# Fitting a minibinder to a cupin domain, side chain by side chain

A tyrosine sits in a loop of our target, offering an aromatic ring, a hydroxyl and a stretch of backbone to any partner. The target is a putative cupin domain protein from Dothideomycetes, and the partner is an 84-residue helical minibinder. No affinity measurements underlie what follows: structures and outcomes alike are predictions.

Target sequence: MESATGQIEPEAYWVKPTPHVPNSRLPILVYRDALKDTSPENILATIEPNGWLKGGQWKAYYVAHFHSNAHECYGVIKGSNVYLLGKSDIDPDVDEEGQAYGLKLFVQKGDVFVFPAGIAHASFEAKDDYEFVGLYPDRLLDKQAEIIKRPLKATKTD

Starting binder: DKEMEKALKRLVEYVKKGDEKKVLKAVIKFFRKNAKSKSELQNVMRKAFNEFKKMLKENGISPEKVILFLEVMQEGYDIVYDEL

Predicted structure:
């Protein structure tokens, strides 16, 4: 089993609530170029041992949505995407003070990223036949803050 | 372009009538006409989705219908994507 790179410090991003989306106090986490082999089989072998289960293998989905009770982890197989995170399709672009709602986040082949339950997500600009493996936490761990830090937990086997 | 704008305006008119089936058929026809590869389809979808959303809002379509018909566009995209 290839070890995860859970010792890599991820990028962390936060998105505030919008009028239509709760988002989360937990961060979005991005592990850049964490996968040497981006085959679906290797992505699953890397991430599932850390408390995640395969949900599917998907292409870009442009309609914003969120899951109130499930964190999600994506491992990028190929291509690239700019995600629009933390904003619904019917939210305004800015709050009353002119501050932007949501966050645009670029990801590409080899990246792994996690977004907590409640975070709206949508494709904004997918390129090069973007495709990814999506995973959900093991049912017993699905809302725990600790799980969002675990998709690439290093094995201790040195 | 000009063909995309015309097609999207036609889709919005169907949305105003609430005819989900006609919108889906029109979306599928639009994507089939304008893309011959997955790569072309991805580029067309990026532009079409954002413009369609803008047009729906500008035409005063209710938030619930905006979401519904964006889902219809996504469905049509997925159908054509699987064909290519």
């Amino acid at each position: 089993m290839e070890s995860a790179t859970g010792q890599i410090e991820p990028e962390a991003y936060w998105v505030k609530p919008t009028p239509h989306v709760p988002n989360s106090r937990l961060p979005i986490l991005v592990y850049r170029d964490a996968l040497k082999d981006t085959s679906p089989e290797n992505i699953l072998a890397t991430i599932e041992p850390n408390g995640w289960l395969k949900g599917g293998q998907w292409k870009a989905y442009y309609v914003a949505h969120f899951h109130s009770n499930a964190h999600e982890c994506y491992g990028v197989i190929k291509g690239s995407n700019v995600y629009l995170l933390g904003k619904s399709d019917i939210d305004p672009d800015v709050d009353e003070e002119g501050q932007a709602y949501g966050l645009k986040l670029f990801v590409q082949k080899g990246d792994v990223f996690v977004f907590p339950a409640g975070i709206a997500h949508a494709s904004f600009e997918a390129k090069d036949d973007y495709e990814f493996v999506g995973l959900y936490p093991d049912r017993l761990l699905d809302k725990q803050a600790e799980i969002i830090k675990r998709p690439l937990k290093a094995t201790k086997t040195d | 372009d000009k063909e995309m704008e015309k097609a999207l305006k036609r889709l919005v008119e169907y949305v105003k009538k609430g005819d989900e089936k006609k919108v889906l058929k029109a979306v599928i026809k639009f994507f089939r006409k304008n893309a011959k590869s997955k790569s072309e389809l991805q580029n067309v979808m990026r532009k079409a989705f954002n413009e369609f959303k803008k047009m729906l809002k500008e035409n005063g379509i209710s938030p619930e219908k905006v979401i519904l018909f964006l889902e219809v566009m996504q469905e049509g995209y997925d159908i054509v994507y699987d064909e290519l």

That tyrosine is target Tyr62. The binder's helices 3 and 4 meet its loop, another loop carrying Asp89 and Ile90, and a strand and loop running from Glu125 to Asp129. We compare each mutant with the current lead, the best design so far.

## 1. Gln74 to Leu

Binder Gln74, on helix 4, rests against target Tyr61 and Val63 and hydrogen-bonds to the backbone of Tyr62. Relative to the starting design, leucine is predicted to strongly disfavor complex formation, so we keep glutamine.

The mutant cannot be placed reliably on the target. Leucine has no polar group, and the missing backbone hydrogen bond is the likely cost.

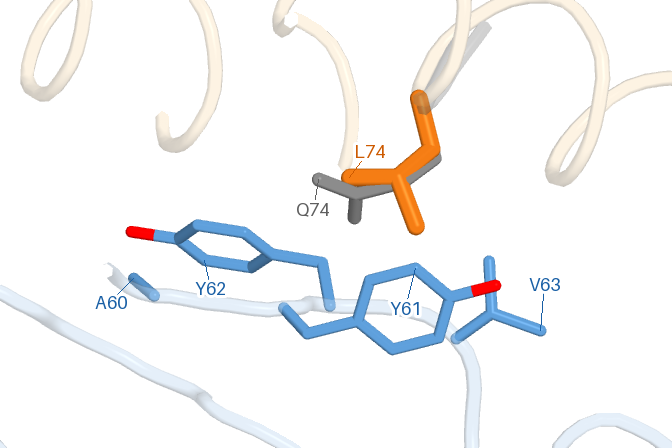
Gln74 to Leu, laid onto the earlier pose near target Tyr61, Tyr62 and Val63, with the old side chain gray, the new one orange and target residues blue. The close-ups each come from a single predicted structure, whose polar contacts are dashed; some don't hold up in repeat predictions, and the text doesn't count them.

## 2. Glu71 to Gln

Binder Glu71, also on helix 4, leans on target Val63. With glutamine here, the modelled complex stays about as strong as before, and the current lead stands.

Gln71 keeps that contact, while binder Gln42 adds a hydrogen bond to the backbone of target Asp128. The negative charge at 71 appears dispensable.

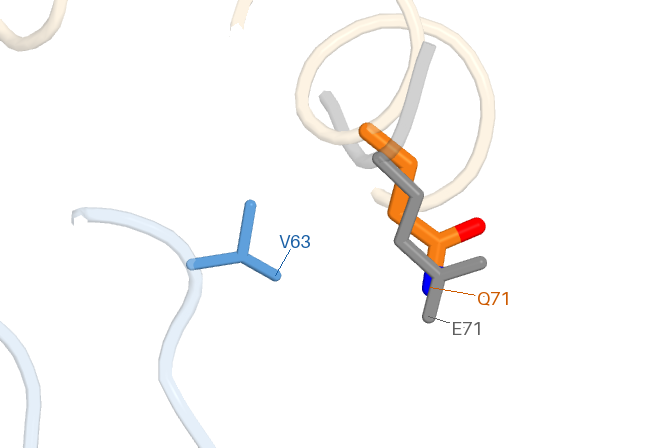
Glu71 to Gln beside target Val63.

## 3. Gln74 to Tyr and Tyr77 to Asn

We pair a substitution at Gln74, the partner of the target's Tyr62 backbone, with one at Tyr77, which only grazes target Lys59 and Ala60. By the model's reckoning, this mutant is a far weaker binder than the current lead, and we drop it.

No dependable binding arrangement emerges. Tyrosine may be too bulky to make glutamine's hydrogen bond, but we cannot separate that from the loss of the ring at 77.

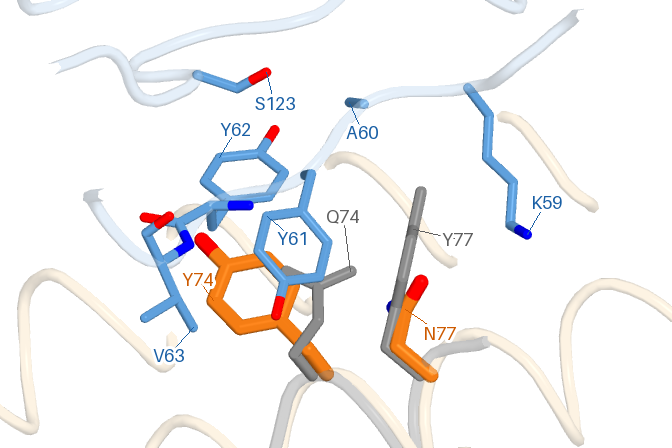
Gln74 to Tyr and Tyr77 to Asn, laid onto the earlier pose along target Lys59 to Val63.

## 4. Phe49 to Val

Binder Phe49, on helix 3, lies against target Tyr62 and Val63. The valine mutant is predicted to bind less tightly than the current lead, so phenylalanine stays.

Valine just brushes Tyr62 and misses Val63, probably leaving a hydrophobic patch poorly covered. Elsewhere, binder Arg46 reaches target Phe124, and binder Gln42 moves its backbone hydrogen bond from target Asp129 to Asp128.

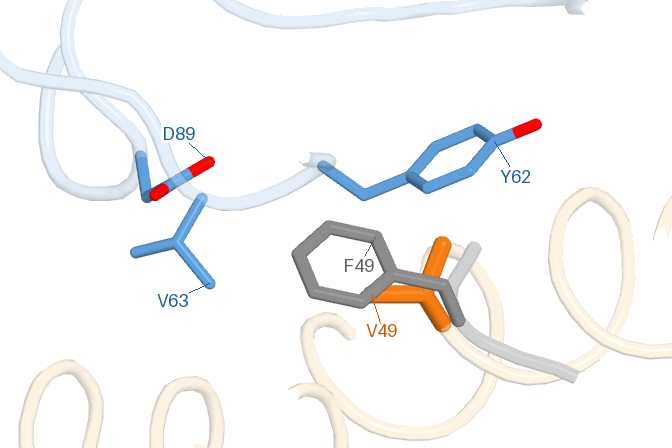
Phe49 to Val with target Tyr62, Val63 and Asp89.

## 5. Val66 to Ser

Binder Val66, on helix 4, nestles against target Ile90. Here serine sharply lowers predicted binding, and we retain valine.

Serine makes no lasting contact with the target. Binder Lys57 also loses its hydrogen bond to the backbone of target Asp89, although binder Lys38 now meets target Asp129. A small polar side chain is presumably a poor partner for isoleucine, loosening the hold on that loop.

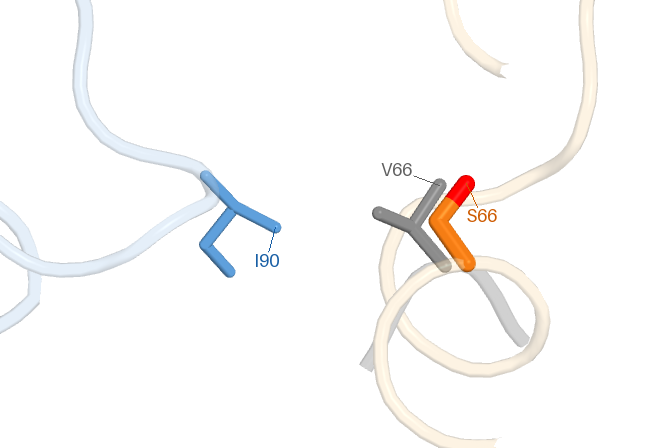
Val66 to Ser near target Ile90.

## 6. Ile67 to Val and Gln74 to Asn

Both substitutions shorten a side chain on helix 4: Ile67 touches target Ile90, and Gln74 holds the Tyr62 loop. In the computed comparison, the mutant underperforms the current lead, and neither substitution is kept.

Val67 hardly reaches Ile90, whereas Asn74 preserves the contacts with Tyr61 and Val63 and the Tyr62 backbone hydrogen bond. Thinner packing at 67 could explain the decline, but the shorter amide may contribute too.

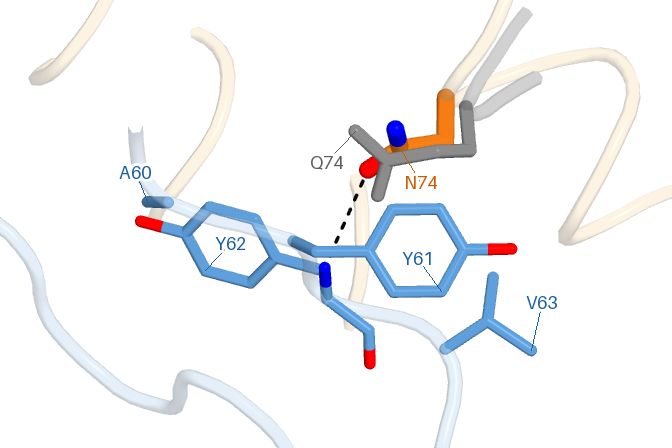
Gln74 to Asn with target Ala60, Tyr61, Tyr62 and Val63.

## 7. Gln42 to His

Binder Gln42, on helix 3, touches target Asp129 and hydrogen-bonds to its backbone. Relative to the current lead, histidine seems to disfavor complex formation in the prediction, so glutamine remains.

His42 settles against target Ala126 and Lys127 without that hydrogen bond. The rigid ring may be unable to reach the loop backbone as a longer, flexible side chain can.

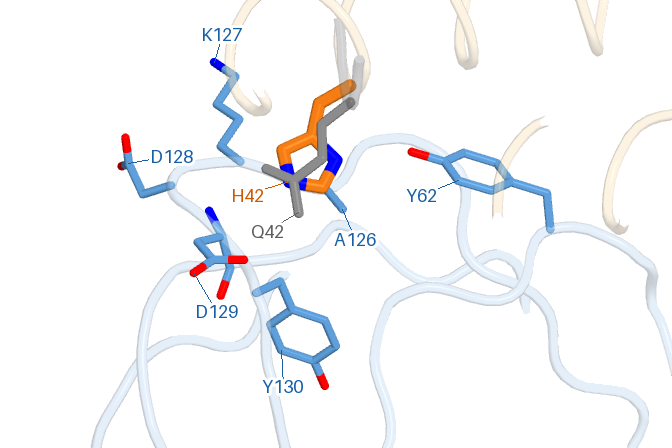
Gln42 to His beside target Ala126 to Tyr130.

## 8. Tyr77 to Phe and Asp82 to Pro

Late in helix 4, binder Tyr77 skims target Lys59 and Ala60, and Asp82 skims Lys59. Owing to this pair of substitutions, the predicted complex weakens greatly, and we discard both.

The mutant's position on the target becomes uncertain. Proline lacks a backbone NH and could disturb the helix end, though removing the tyrosine hydroxyl may also matter.

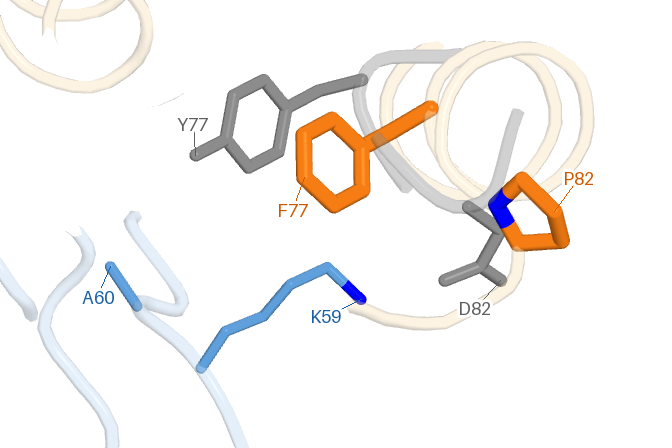
Tyr77 to Phe and Asp82 to Pro, laid onto the earlier pose near target Lys59 and Ala60.

## 9. Pro63 to Asp

Binder Pro63, near the start of helix 4, contacts target Ile90. By the model's reckoning, the aspartate mutant is a stronger binder, and it becomes the current lead.

Asp63 still contacts Ile90. Binder Gln42 now touches target Lys127 and trades the Asp129 backbone for that of Asp128. These contacts do not clearly explain the gain; aspartate often suits the first turn of a helix, which may help.

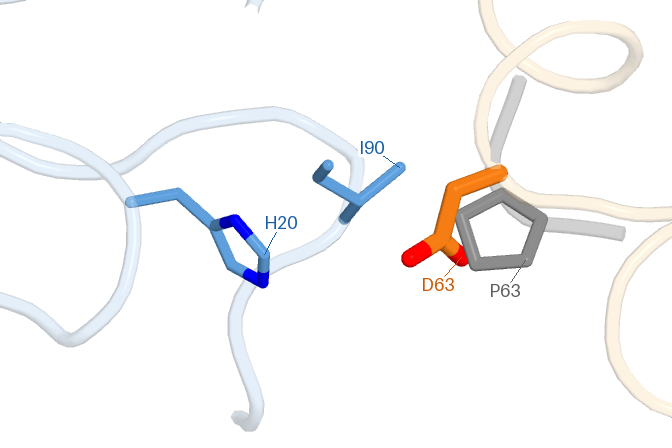
Pro63 to Asp with target His20 and Ile90.

## 10. Glu71 to Lys

Now we reverse the charge of binder Glu71, the neighbor of target Val63. The modelled complex holds about as tightly as that of the current lead, which keeps its place.

Lys71 still meets Val63. Binder Gln42 regains the backbone of target Asp129, and binder Asn50 touches target Phe124. With negative, neutral and positive residues faring alike at 71, the contact probably depends on the side chain's carbon stem.

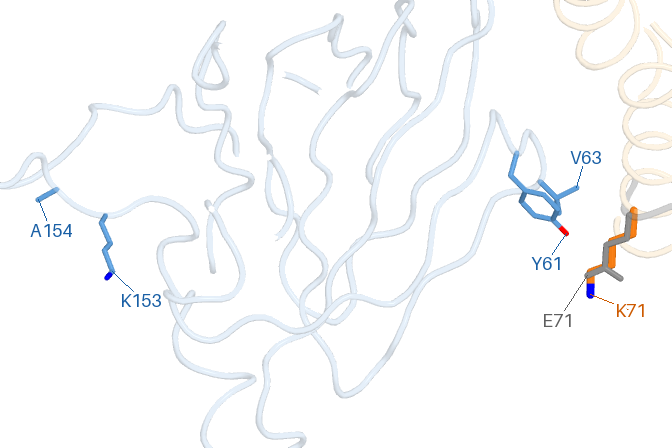
Glu71 to Lys with target Tyr61, Val63, Lys153 and Ala154.

## 11. Gln74 to Ile

In the current lead, binder Gln74 rests on target Tyr61 and hydrogen-bonds to the backbone of Ala60 and Tyr62. Here isoleucine lowers predicted binding drastically, and we reject it.

As with leucine, no trustworthy placement results. Of the replacements at 74, only asparagine preserves a defined complex, suggesting that this backbone needs an amide partner.

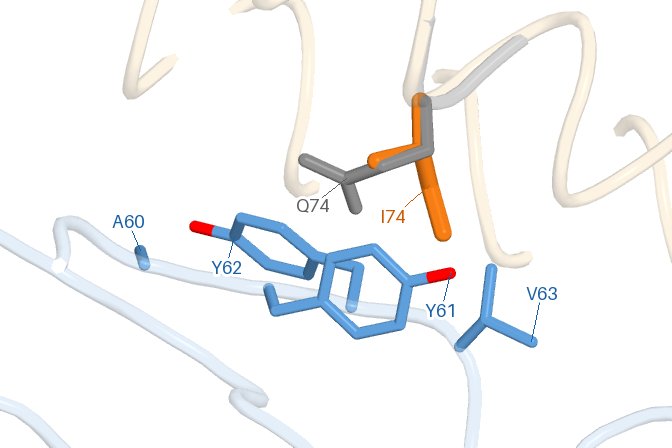
Gln74 to Ile, laid onto the earlier pose beside target Ala60 to Val63.

## 12. Lys38 to His

Binder Lys38, on helix 3, makes only glancing contact with target Asp129. With histidine, the binder is predicted to outperform the current lead, and we carry it forward alongside Asp63.

His38 sits against Asp129 and hydrogen-bonds to it, while binder Gln42 adds bonds to that aspartate's side chain and backbone. A compact ring may hold its donor in place better than a mobile lysine does.

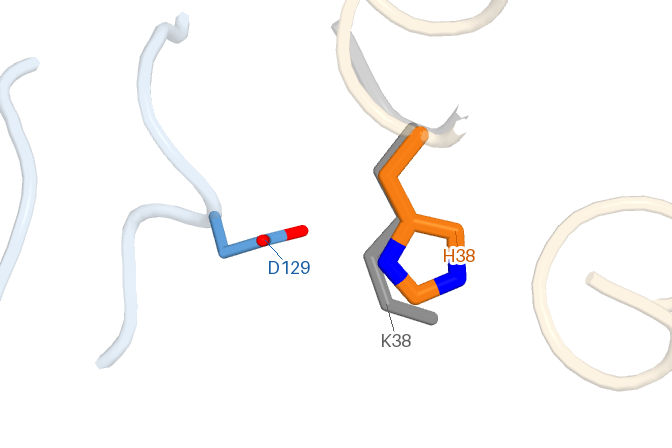
Lys38 to His beside target Asp129.

## 13. Phe49 to Tyr

This substitution adds a hydroxyl to binder Phe49, the ring covering target Tyr62 and Val63. Relative to the current lead, it is predicted to disfavor complex formation, so we keep phenylalanine.

Tyr49 retains those contacts, reaches target Asp89, and hydrogen-bonds to both Asp89 and the Tyr62 backbone. Binder Gln74 also touches target Val63 again. The added contacts do not explain the decline; perhaps burying the hydroxyl costs more than its bonds repay.

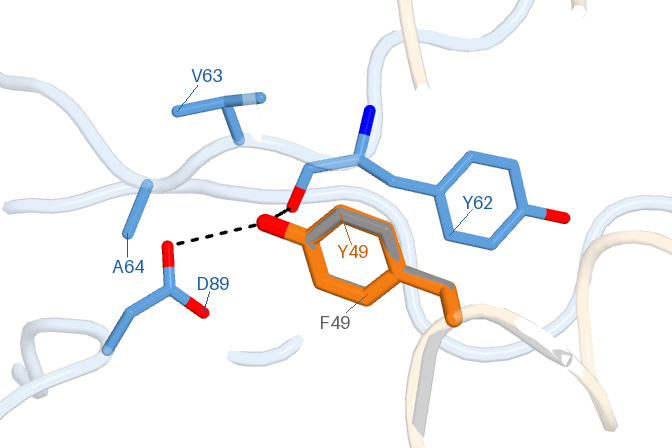
Phe49 to Tyr, with the old binder laid onto the new pose near target Tyr62, Val63 and Asp89.

## 14. Gln42 to Glu and Arg46 to Asn

On helix 3, binder Gln42 hydrogen-bonds to target Asp128 and Asp129, and Arg46 forms a salt bridge with target Glu125. Owing to the two substitutions together, the predicted complex strengthens, giving us a new current lead.

Glu42 touches target Ala126, Lys127 and Asp129 and hydrogen-bonds to the backbone of Asp128, Asp129 and Tyr130. Asn46 gives up the salt bridge but stays against Glu125, bonding to target Tyr62 and the Ala126 backbone. On helix 4, Gln74 gains contact with target Val63, Tyr77 with Tyr62, and Asp78 pairs with Lys59.

A carboxylate suits backbone NH groups, and this network may outweigh the repulsion between Glu42 and Asp129. Neither substitution is tested alone, so the credit belongs to the pair.

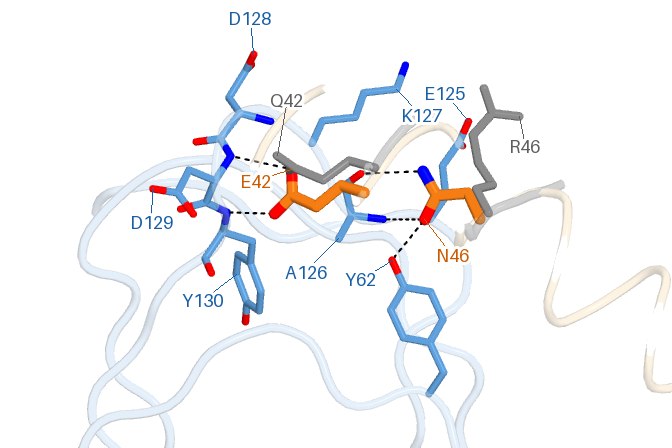
Gln42 to Glu and Arg46 to Asn with target Tyr62 and Glu125 to Tyr130.

## 15. Asn43 to Asp

Binder Asn43, on helix 3, has no persistent contact with the target. By the model's reckoning, the aspartate mutant is about as good a binder as the current lead, which stays unchanged.

Asp43 does not engage the target either, which probably explains the indifference.

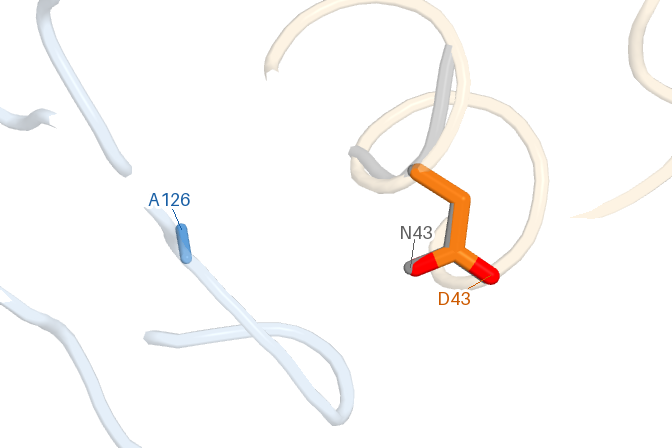
Asn43 to Asp near target Ala126.

## What this target wants

The best design overall is mutant 14, combining Pro63 to Asp, Lys38 to His, Gln42 to Glu and Arg46 to Asn. Its interface is modelled with confidence, and its predicted binding is far better than at the start.

Final binder: DKEMEKALKRLVEYVKKGDEKKVLKAVIKFFRKNAKSHSELENVMNKAFNEFKKMLKENGISDEKVILFLEVMQEGYDIVYDEL

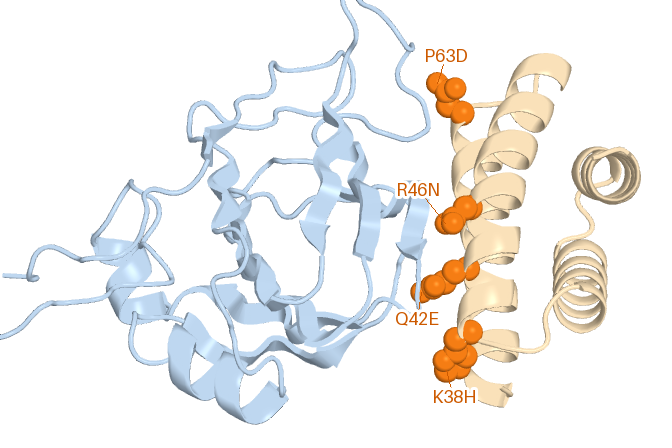
The final complex, with the target pale blue, the binder pale orange and side chains that differ from the start as orange spheres.

At the target's Tyr62 loop, the predictions favor glutamine at binder position 74 to hydrogen-bond the backbone, and phenylalanine at 49 to cover Tyr62 and Val63. Against target Ile90 they favor valine at 66 and possibly isoleucine at 67, with aspartate preferred to proline at 63.

Along target Glu125 to Tyr130, they favor polar partners: histidine at 38, and glutamate at 42 together with asparagine at 46. The salt bridges from binder Lys53 to target Asp89 and binder Asp78 to target Lys59 are present in the final model but untested. Positions 43 and 71 tolerate the charge changes tried.

The predictions argue against hydrophobic side chains at 74, serine at 66, histidine at 42, and either shrinking the ring at 49 or giving it a hydroxyl. Proline at 82 is also suspect, though it is only tested in a pair.